# Side-chain requirements of a minibinder against a RidA family protein

The starting design was a 74-residue minibinder, modelled with its strands and first helix resting against a bacterial RidA family protein.

Target sequence: MSPRTITAFAFAALVAACSPQPPAQDTRGYVNPQSPGSSGGPFSGAVLAGNTLYVSGTLGLGSDRQVPATAEAEARNVLDNVKGTLADAGMTMDDLVSVQVFSSDVADYAAFNEVYRTYFEKEFPARAFVGAGPLLFGARFEVLGVAVKR

Starting design: VREINMIANPDNLEVTVEAFRRRVGPDDPEGARLFREAVRTGSPEAIEAFRRRFPGARVRRLPNPLLNFSFSVD

Predicted starting complex, target first:
Amino acid sequence: MSPRTITAFAFAALVAACSPQPPAQDTRGYVNPQSPGSSGGPFSGAVLAGNTLYVSGTLGLGSDRQVPATAEAEARNVLDNVKGTLADAGMTMDDLVSVQVFSSDVADYAAFNEVYRTYFEKEFPARAFVGAGPLLFGARFEVLGVAVKR
Amino acid sequence: VREINMIANPDNLEVTVEAFRRRVGPDDPEGARLFREAVRTGSPEAIEAFRRRFPGARVRRLPNPLLNFSFSVD
Repeated sequence: MSPRTITAFAFAALVAACSPQPPAQDTRGYVNPQSPGSSGGPFSGAVLAGNTLYVSGTLGLGSDRQVPATAEAEARNVLDNVKGTLADAGMTMDDLVSVQVFSSDVADYAAFNEVYRTYFEKEFPARAFVGAGPLLFGARFEVLGVAVKR
Repeated sequence: VREINMIANPDNLEVTVEAFRRRVGPDDPEGARLFREAVRTGSPEAIEAFRRRFPGARVRRLPNPLLNFSFSVD
């Protein structure tokens, strides 16, 4: 075999082995997806990557789109909204593994906790409760989470 | 017209079907039945029956036995 024939065959084998694979199918799941062409805000409601659901920051505006009169009512609203997003992904509040709570006034900590503990039947997720200054629309709480199906 | 996007979990079927009822409303028991069968079985036939009731619906298979439904209701 000539040196050029061996080189050409080896190069063809290497090129074939390094050929681009077809683009992988999108394996992410979405709840309320948004993309550059859509009219909504620049964030999806939730994104599933593998077994992990990333829930966008959620506010507790009522069905009238107003902030509730009390911290307790607002905590129920935001947690009901998170629960609804989880249900739209076939999950429950007990599937949360990490929660971040941003609060416009940390004095609302006790009121939030009183409501928050009623949303779980099993072990609580990991959590931060952080004072954040003013939130959009005058909200007291913004909650985001990460969930993994038990 | 309302756009609905859900990740259906056959291993948590009751939560998934109740979420469907919440998004679509109580007035479509046949839609809920078709959705349940599509999620429960994952079969091409059951998914197609769902698509016939919700024209333009997309159903994507995810790596787990999950289905991502995208569809519209009036």

On the binder's first strand, I7 lay among target residues G29, Y30, V31, L48 and A89, with backbone hydrogen bonds to target D88 and G90. From the first helix, binder R22 and R23 formed salt bridges with target D88. The binder's second and third strands ran beside the target's D26 to Y30 segment. All structures and mutational effects described here were predicted computationally rather than measured.

## The outer strands and the charged contacts

Round 1 introduced R60Y+L66F, and binding was expected to increase relative to the starting design. On the third strand, L66 had only grazed target L48, whereas the larger phenylalanine rested against target L48, M91 and K149. On the second strand, tyrosine gave up the hydrogen bonds from R60 to the target backbone at D26 and R28. The added packing may have outweighed that loss, although neither mutation was tested alone. The variant became the working design.

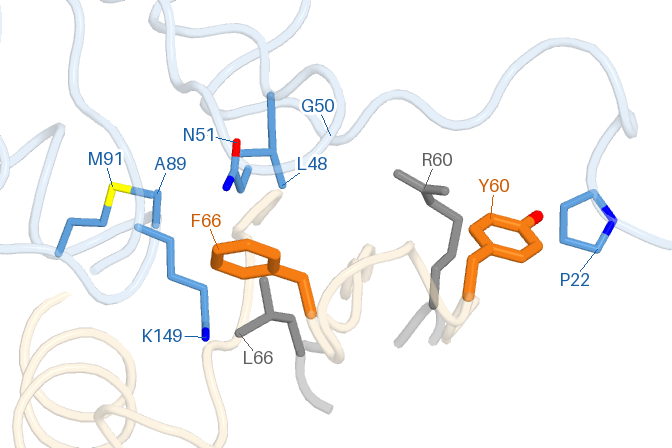
L66F and R60Y are shown with target L48, M91 and K149, with old side chains in gray, new ones in orange and target residues in blue. Here and below, any dashes link polar atoms that lie close in one sampled model; some don't hold up in repeat predictions, and the text doesn't count them.

With D11A+N64G in place in round 2, the target was predicted to be engaged less well than by the working design. Both mutations shortened loop side chains. Alanine removed the salt bridge from D11 to target K149, and glycine lost the contact between N64 and target N51. Either loss could have contributed, and the pair was discarded.

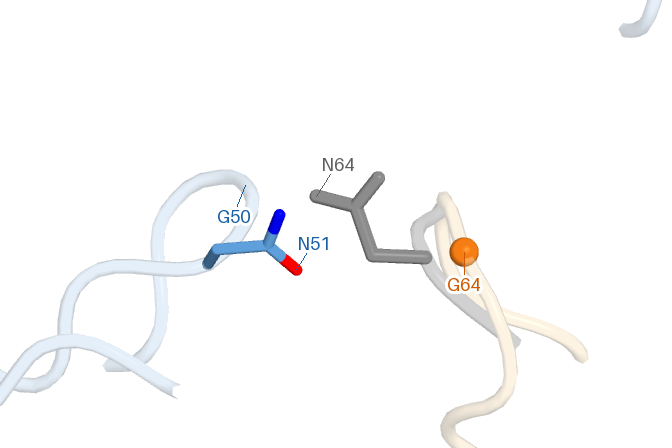
N64G is shown beside target G50 and N51.

Round 3 modelled R22K+N68I, which appeared to impair binding severely. R22 had joined a hydrogen bond to the target's G84 backbone with a salt bridge to target D88, but lysine held no stable contact. This suggested that charge alone could not replace arginine's longer reach and branched donor group. On the third strand, isoleucine forfeited the hydrogen bond from N68 to the target's Y30 backbone. Neither mutation was kept.

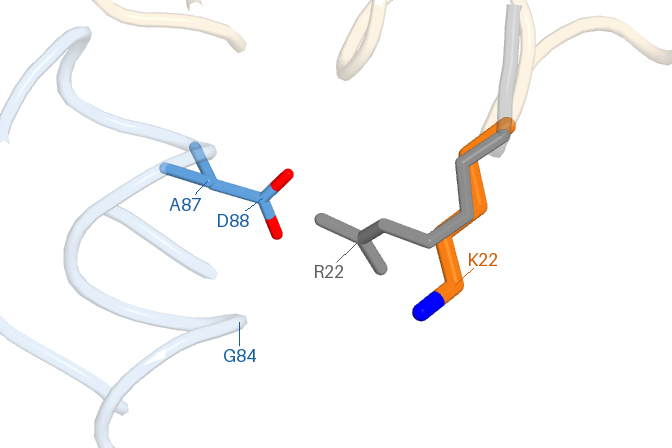
R22K is shown with target G84, A87 and D88.

The round 4 pair, D11K+R23H, seemed to hurt predicted binding and was set aside. K11 placed a positive charge near target K149, where there had been a salt bridge. H23 still hydrogen-bonded to target D88, but lacked arginine's salt bridge there and its hydrogen bond to target N32. Poorer charge matching was a plausible cause.

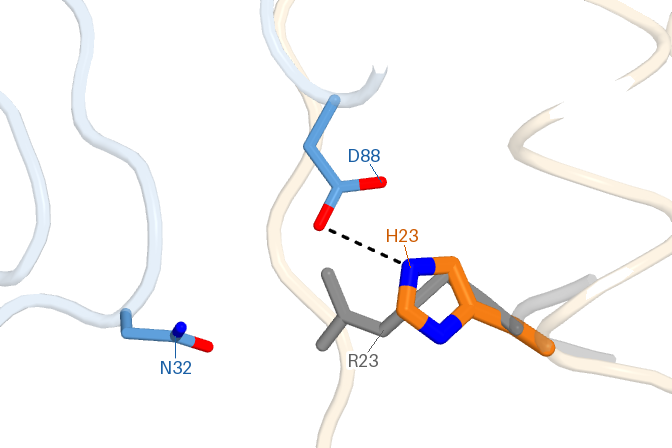
R23H is shown with target N32 and D88.

## The first strand and the adjoining helix

In round 5, I7Y+L62Q was predicted to bind far more weakly than the working design. The variant could not be placed reliably on the target, so no new contacts could be read. I7 had occupied a largely nonpolar site that tyrosine may have overfilled, while L62, on the second strand, had lain against target T27 and R28. Both original residues were retained.

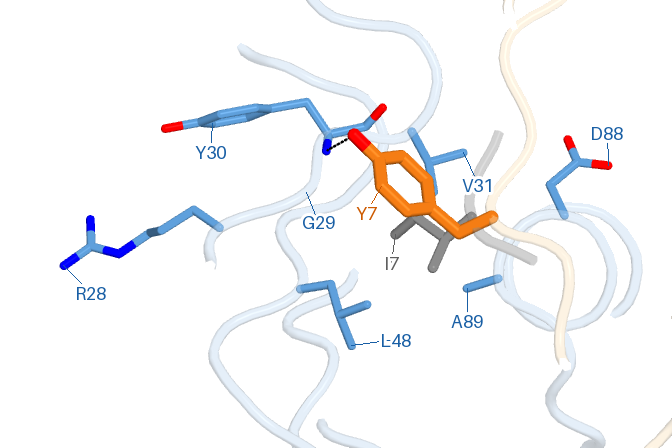
I7Y is shown among target G29, Y30, V31, L48 and A89.

Once T16Y+R23T was introduced in round 6, binding was expected to fall sharply, and the working design stood. Within the first helix, T16 had merely brushed target G90, whereas R23 had engaged target N32 and D88. No dependable binding arrangement emerged, leaving both crowding by tyrosine and loss of the salt bridge as possible explanations.

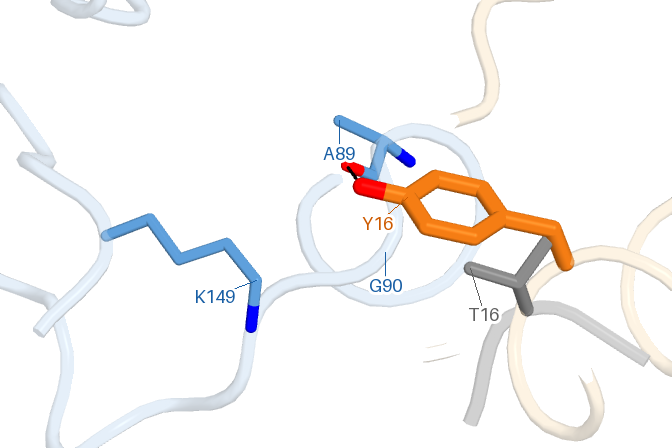
T16Y is shown near target A89, G90 and K149.

With R22K+L62S in round 7, modelled engagement of the target was much poorer. Serine exchanged leucine's packing against target T27 and R28 for a hydrogen bond to the target's D26 backbone. K22 again failed to hold target G84 and D88. Its presence in both this round and round 3 cast suspicion on the lysine without isolating it. The pair was dropped.

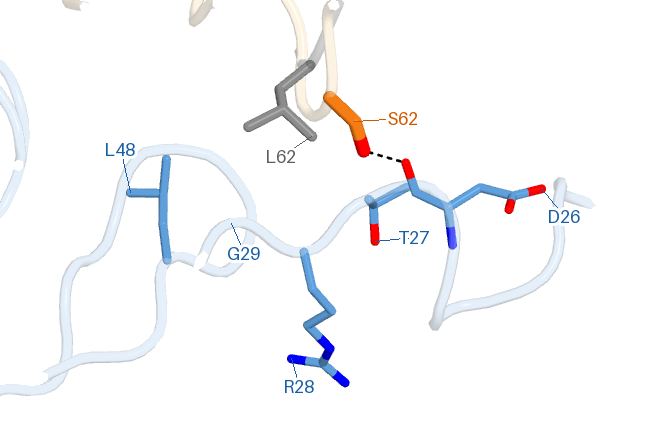
L62S is shown beside target D26, T27, R28 and G29.

The model for round 8 carried M6L+P65G, which appeared to enhance binding. Direct contacts did not explain this: L6 leaned on target D88 as methionine had, and binder position 65 had no lasting contact before or after. Elsewhere, binder N5, I7 and N64 gained hydrogen bonds to the target backbone at Y30, G90 and G50, respectively, while binder D11 lost its salt bridge to target K149. Replacing rigid proline with glycine may have let the strands settle differently. Both mutations entered the working design.

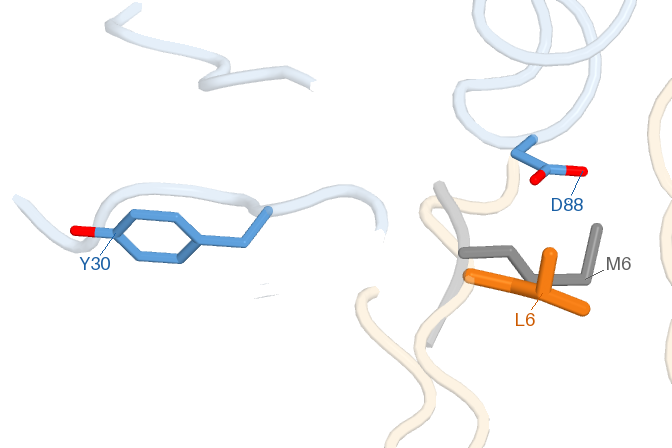
M6L is shown with target Y30 and D88.

## The first strand and its following loop

In round 9, I7F+N9D seemed very damaging to predicted binding and was rejected. I7 had filled its nonpolar site, and N9 had hydrogen-bonded to the target's G90 backbone, but the variant's position on the target was uncertain. Phenylalanine may have been too bulky, and aspartate lacks the amide with which asparagine donates hydrogen bonds.

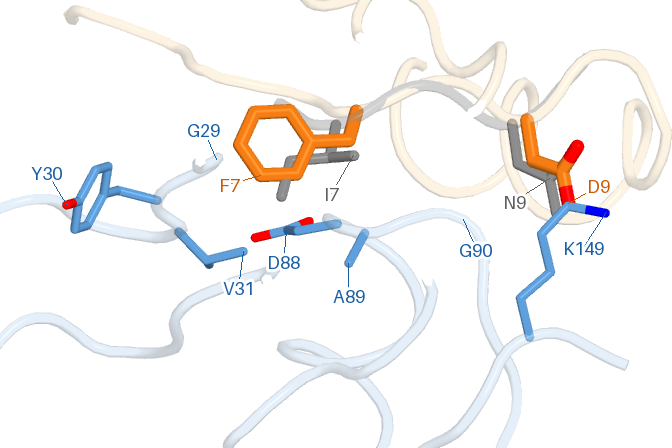
I7F and N9D are shown with target Y30, V31, A89, G90 and K149.

Compared with the working design, the round 10 variant N5R+A19S was computed to bind more weakly. R5 stayed against target P33 but lost asparagine's hydrogen bond to the target's Y30 backbone. In the helix, S19 preserved alanine's contact with target A87 and added a hydrogen bond to target D88, which may not have repaid the cost of removing water from the hydroxyl. The pair was not adopted.

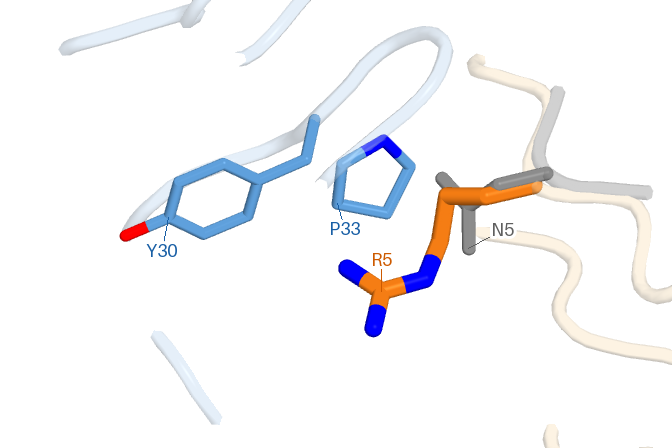
N5R is shown with target Y30 and P33.

When I7W+L62Y was considered in round 11, binding was expected to decrease greatly, and the working design was unchanged. I7 and L62 had both touched target G29, but no trustworthy placement was found with the larger rings. Tyrosine, phenylalanine and tryptophan at binder position 7 had all given this result, consistent with a size limit, though each came with another mutation.

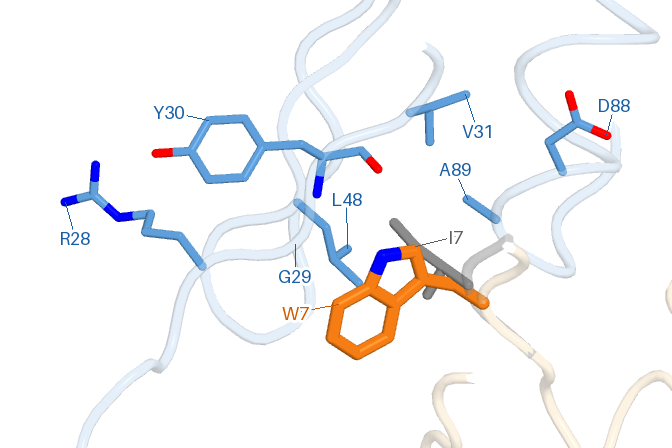
I7W is shown among target G29, Y30, V31, L48 and A89.

With N5R+N9D in round 12, the target was predicted to be held far less well. R5 again lacked the bond to target Y30. D9 gained a salt bridge with target K149 but lost the hydrogen bond to target G90. The drop exceeded that of round 10, suggesting that N9D cost more than A19S alongside N5R. Neither mutation was carried forward.

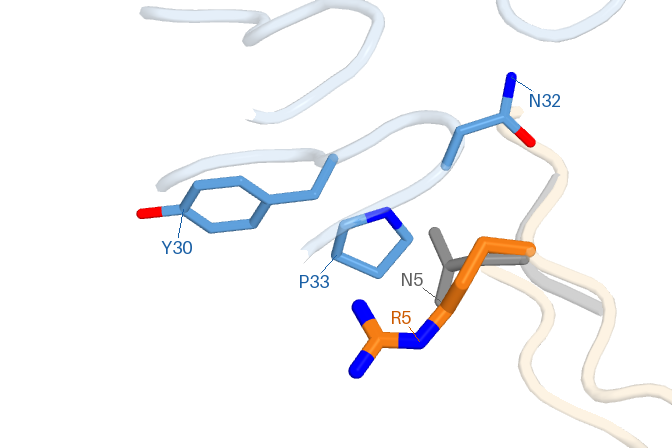
N5R is shown near target Y30, N32 and P33.

Round 13 modelled N9L+P63S, which appeared to weaken binding greatly and was discarded. Leucine lay against target G90 and K149 but could not reproduce the hydrogen bond of N9, and a new bond from binder N12 to target G90 apparently did not compensate. S63 only skimmed target A24, D26 and T27, whereas proline had rested on T27. Binder N64 and F66 also lost packing.

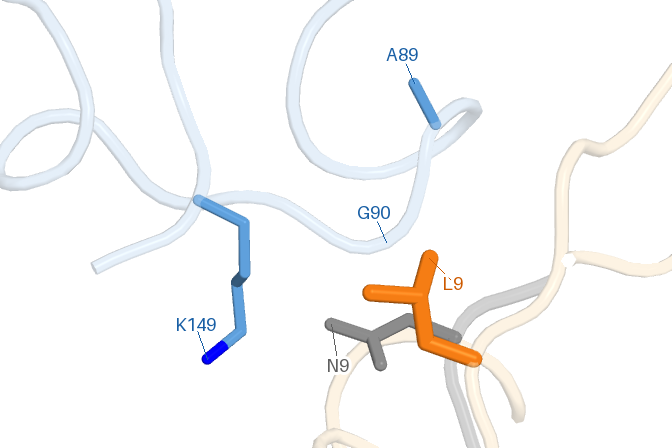
N9L is shown with target A89, G90 and K149.

## Along the target's D26 to P33 segment

The round 14 mutations, Y60R+N68Q, seemed to help predicted binding. Y60 had made only glancing contact with target T27 and R28, and restoring arginine recovered the hydrogen bonds to the target backbone at D26 and R28. Glutamine, a methylene longer than asparagine, bonded to the backbone of target Y30, which N68 by then scarcely reached, although binder N5 lost its own bond there. Either mutation could have supplied the gain, and both joined the working design.

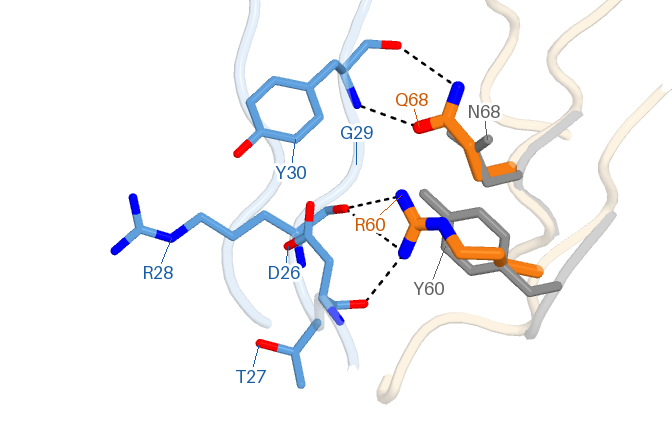
Y60R and N68Q are shown along target D26, T27, R28, G29 and Y30.

Against this working design, I7V+N9H in round 15 was predicted to bind more weakly. The smaller valine kept the backbone hydrogen bonds but no longer reached target Y30, V31 or L48, suggesting an underfilled site. Histidine touched target K149 in place of asparagine's contacts with target G90. The pair was not retained.

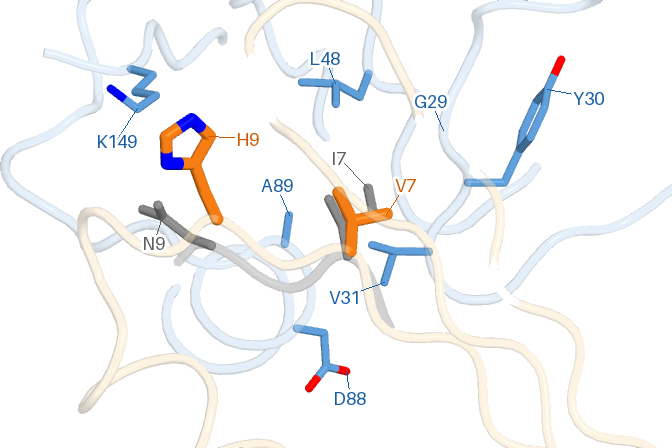
I7V and N9H are shown with target Y30, V31, L48, A89 and K149.

Once N5R+A19S was reintroduced in round 16, binding was again expected to decrease, and the working design stood. R5 added contact with target Y30 to that with P33, and S19 again bonded to target D88 while touching A87. These contacts did not explain the decline. Because N5 now had no bond to target Y30 to lose, that loss was probably not the whole explanation in round 10 either.

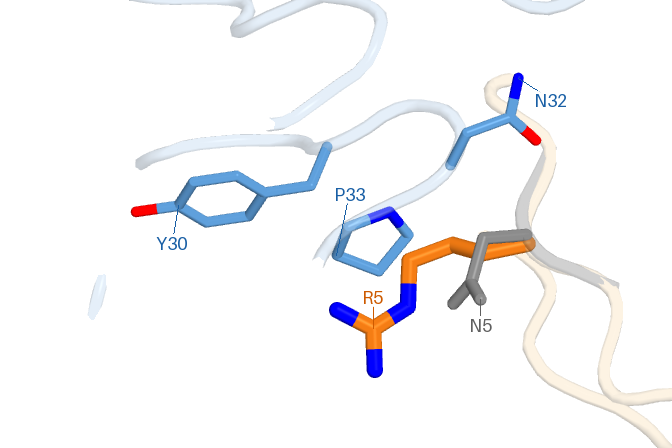
N5R is shown beside target Y30, N32 and P33.

## The interface as a whole

The best design came from round 14 and differed from the start by M6L+P65G+L66F+N68Q. It was predicted to bind far better than the starting design, with a confidently modelled interface.

Final design: VREINLIANPDNLEVTVEAFRRRVGPDDPEGARLFREAVRTGSPEAIEAFRRRFPGARVRRLPNGFLQFSFSVD

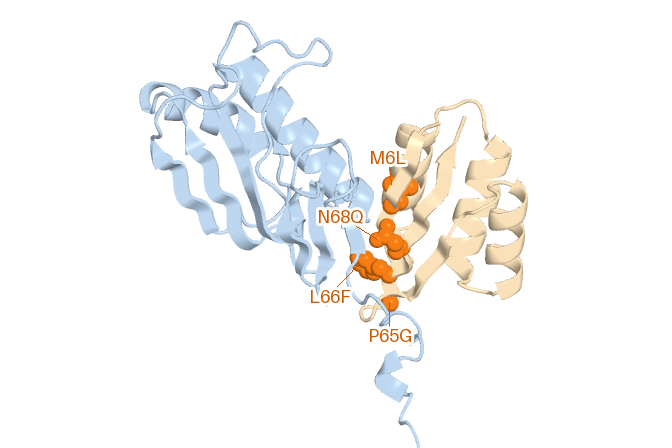
The final complex is shown with the target in pale blue, the binder in pale orange and the side chains that differ from the start as orange spheres.

Because mutations came in pairs, preferences at single positions remained inferences. At the centre, the predictions favored a medium-sized aliphatic residue, isoleucine, at binder position 7 against target Y30, V31 and L48. They also favored arginines at binder positions 22 and 23 facing target D88. Around these, side chains that donate hydrogen bonds suited the target's exposed backbone: binder N9 for target G90, R60 for target D26 and R28, N64 for target G50, and Q68 for target Y30. An aromatic F66 near target M91 and K149 accompanied improvement, as did binder L6 with G65.

On the binder, the predictions disfavored variants with aromatic rings or valine at position 7, shorter replacements for R22 or R23, loss of the amide at position 9, or N5R together with A19S. An added salt bridge or hydrogen bond did not by itself ensure better predicted binding.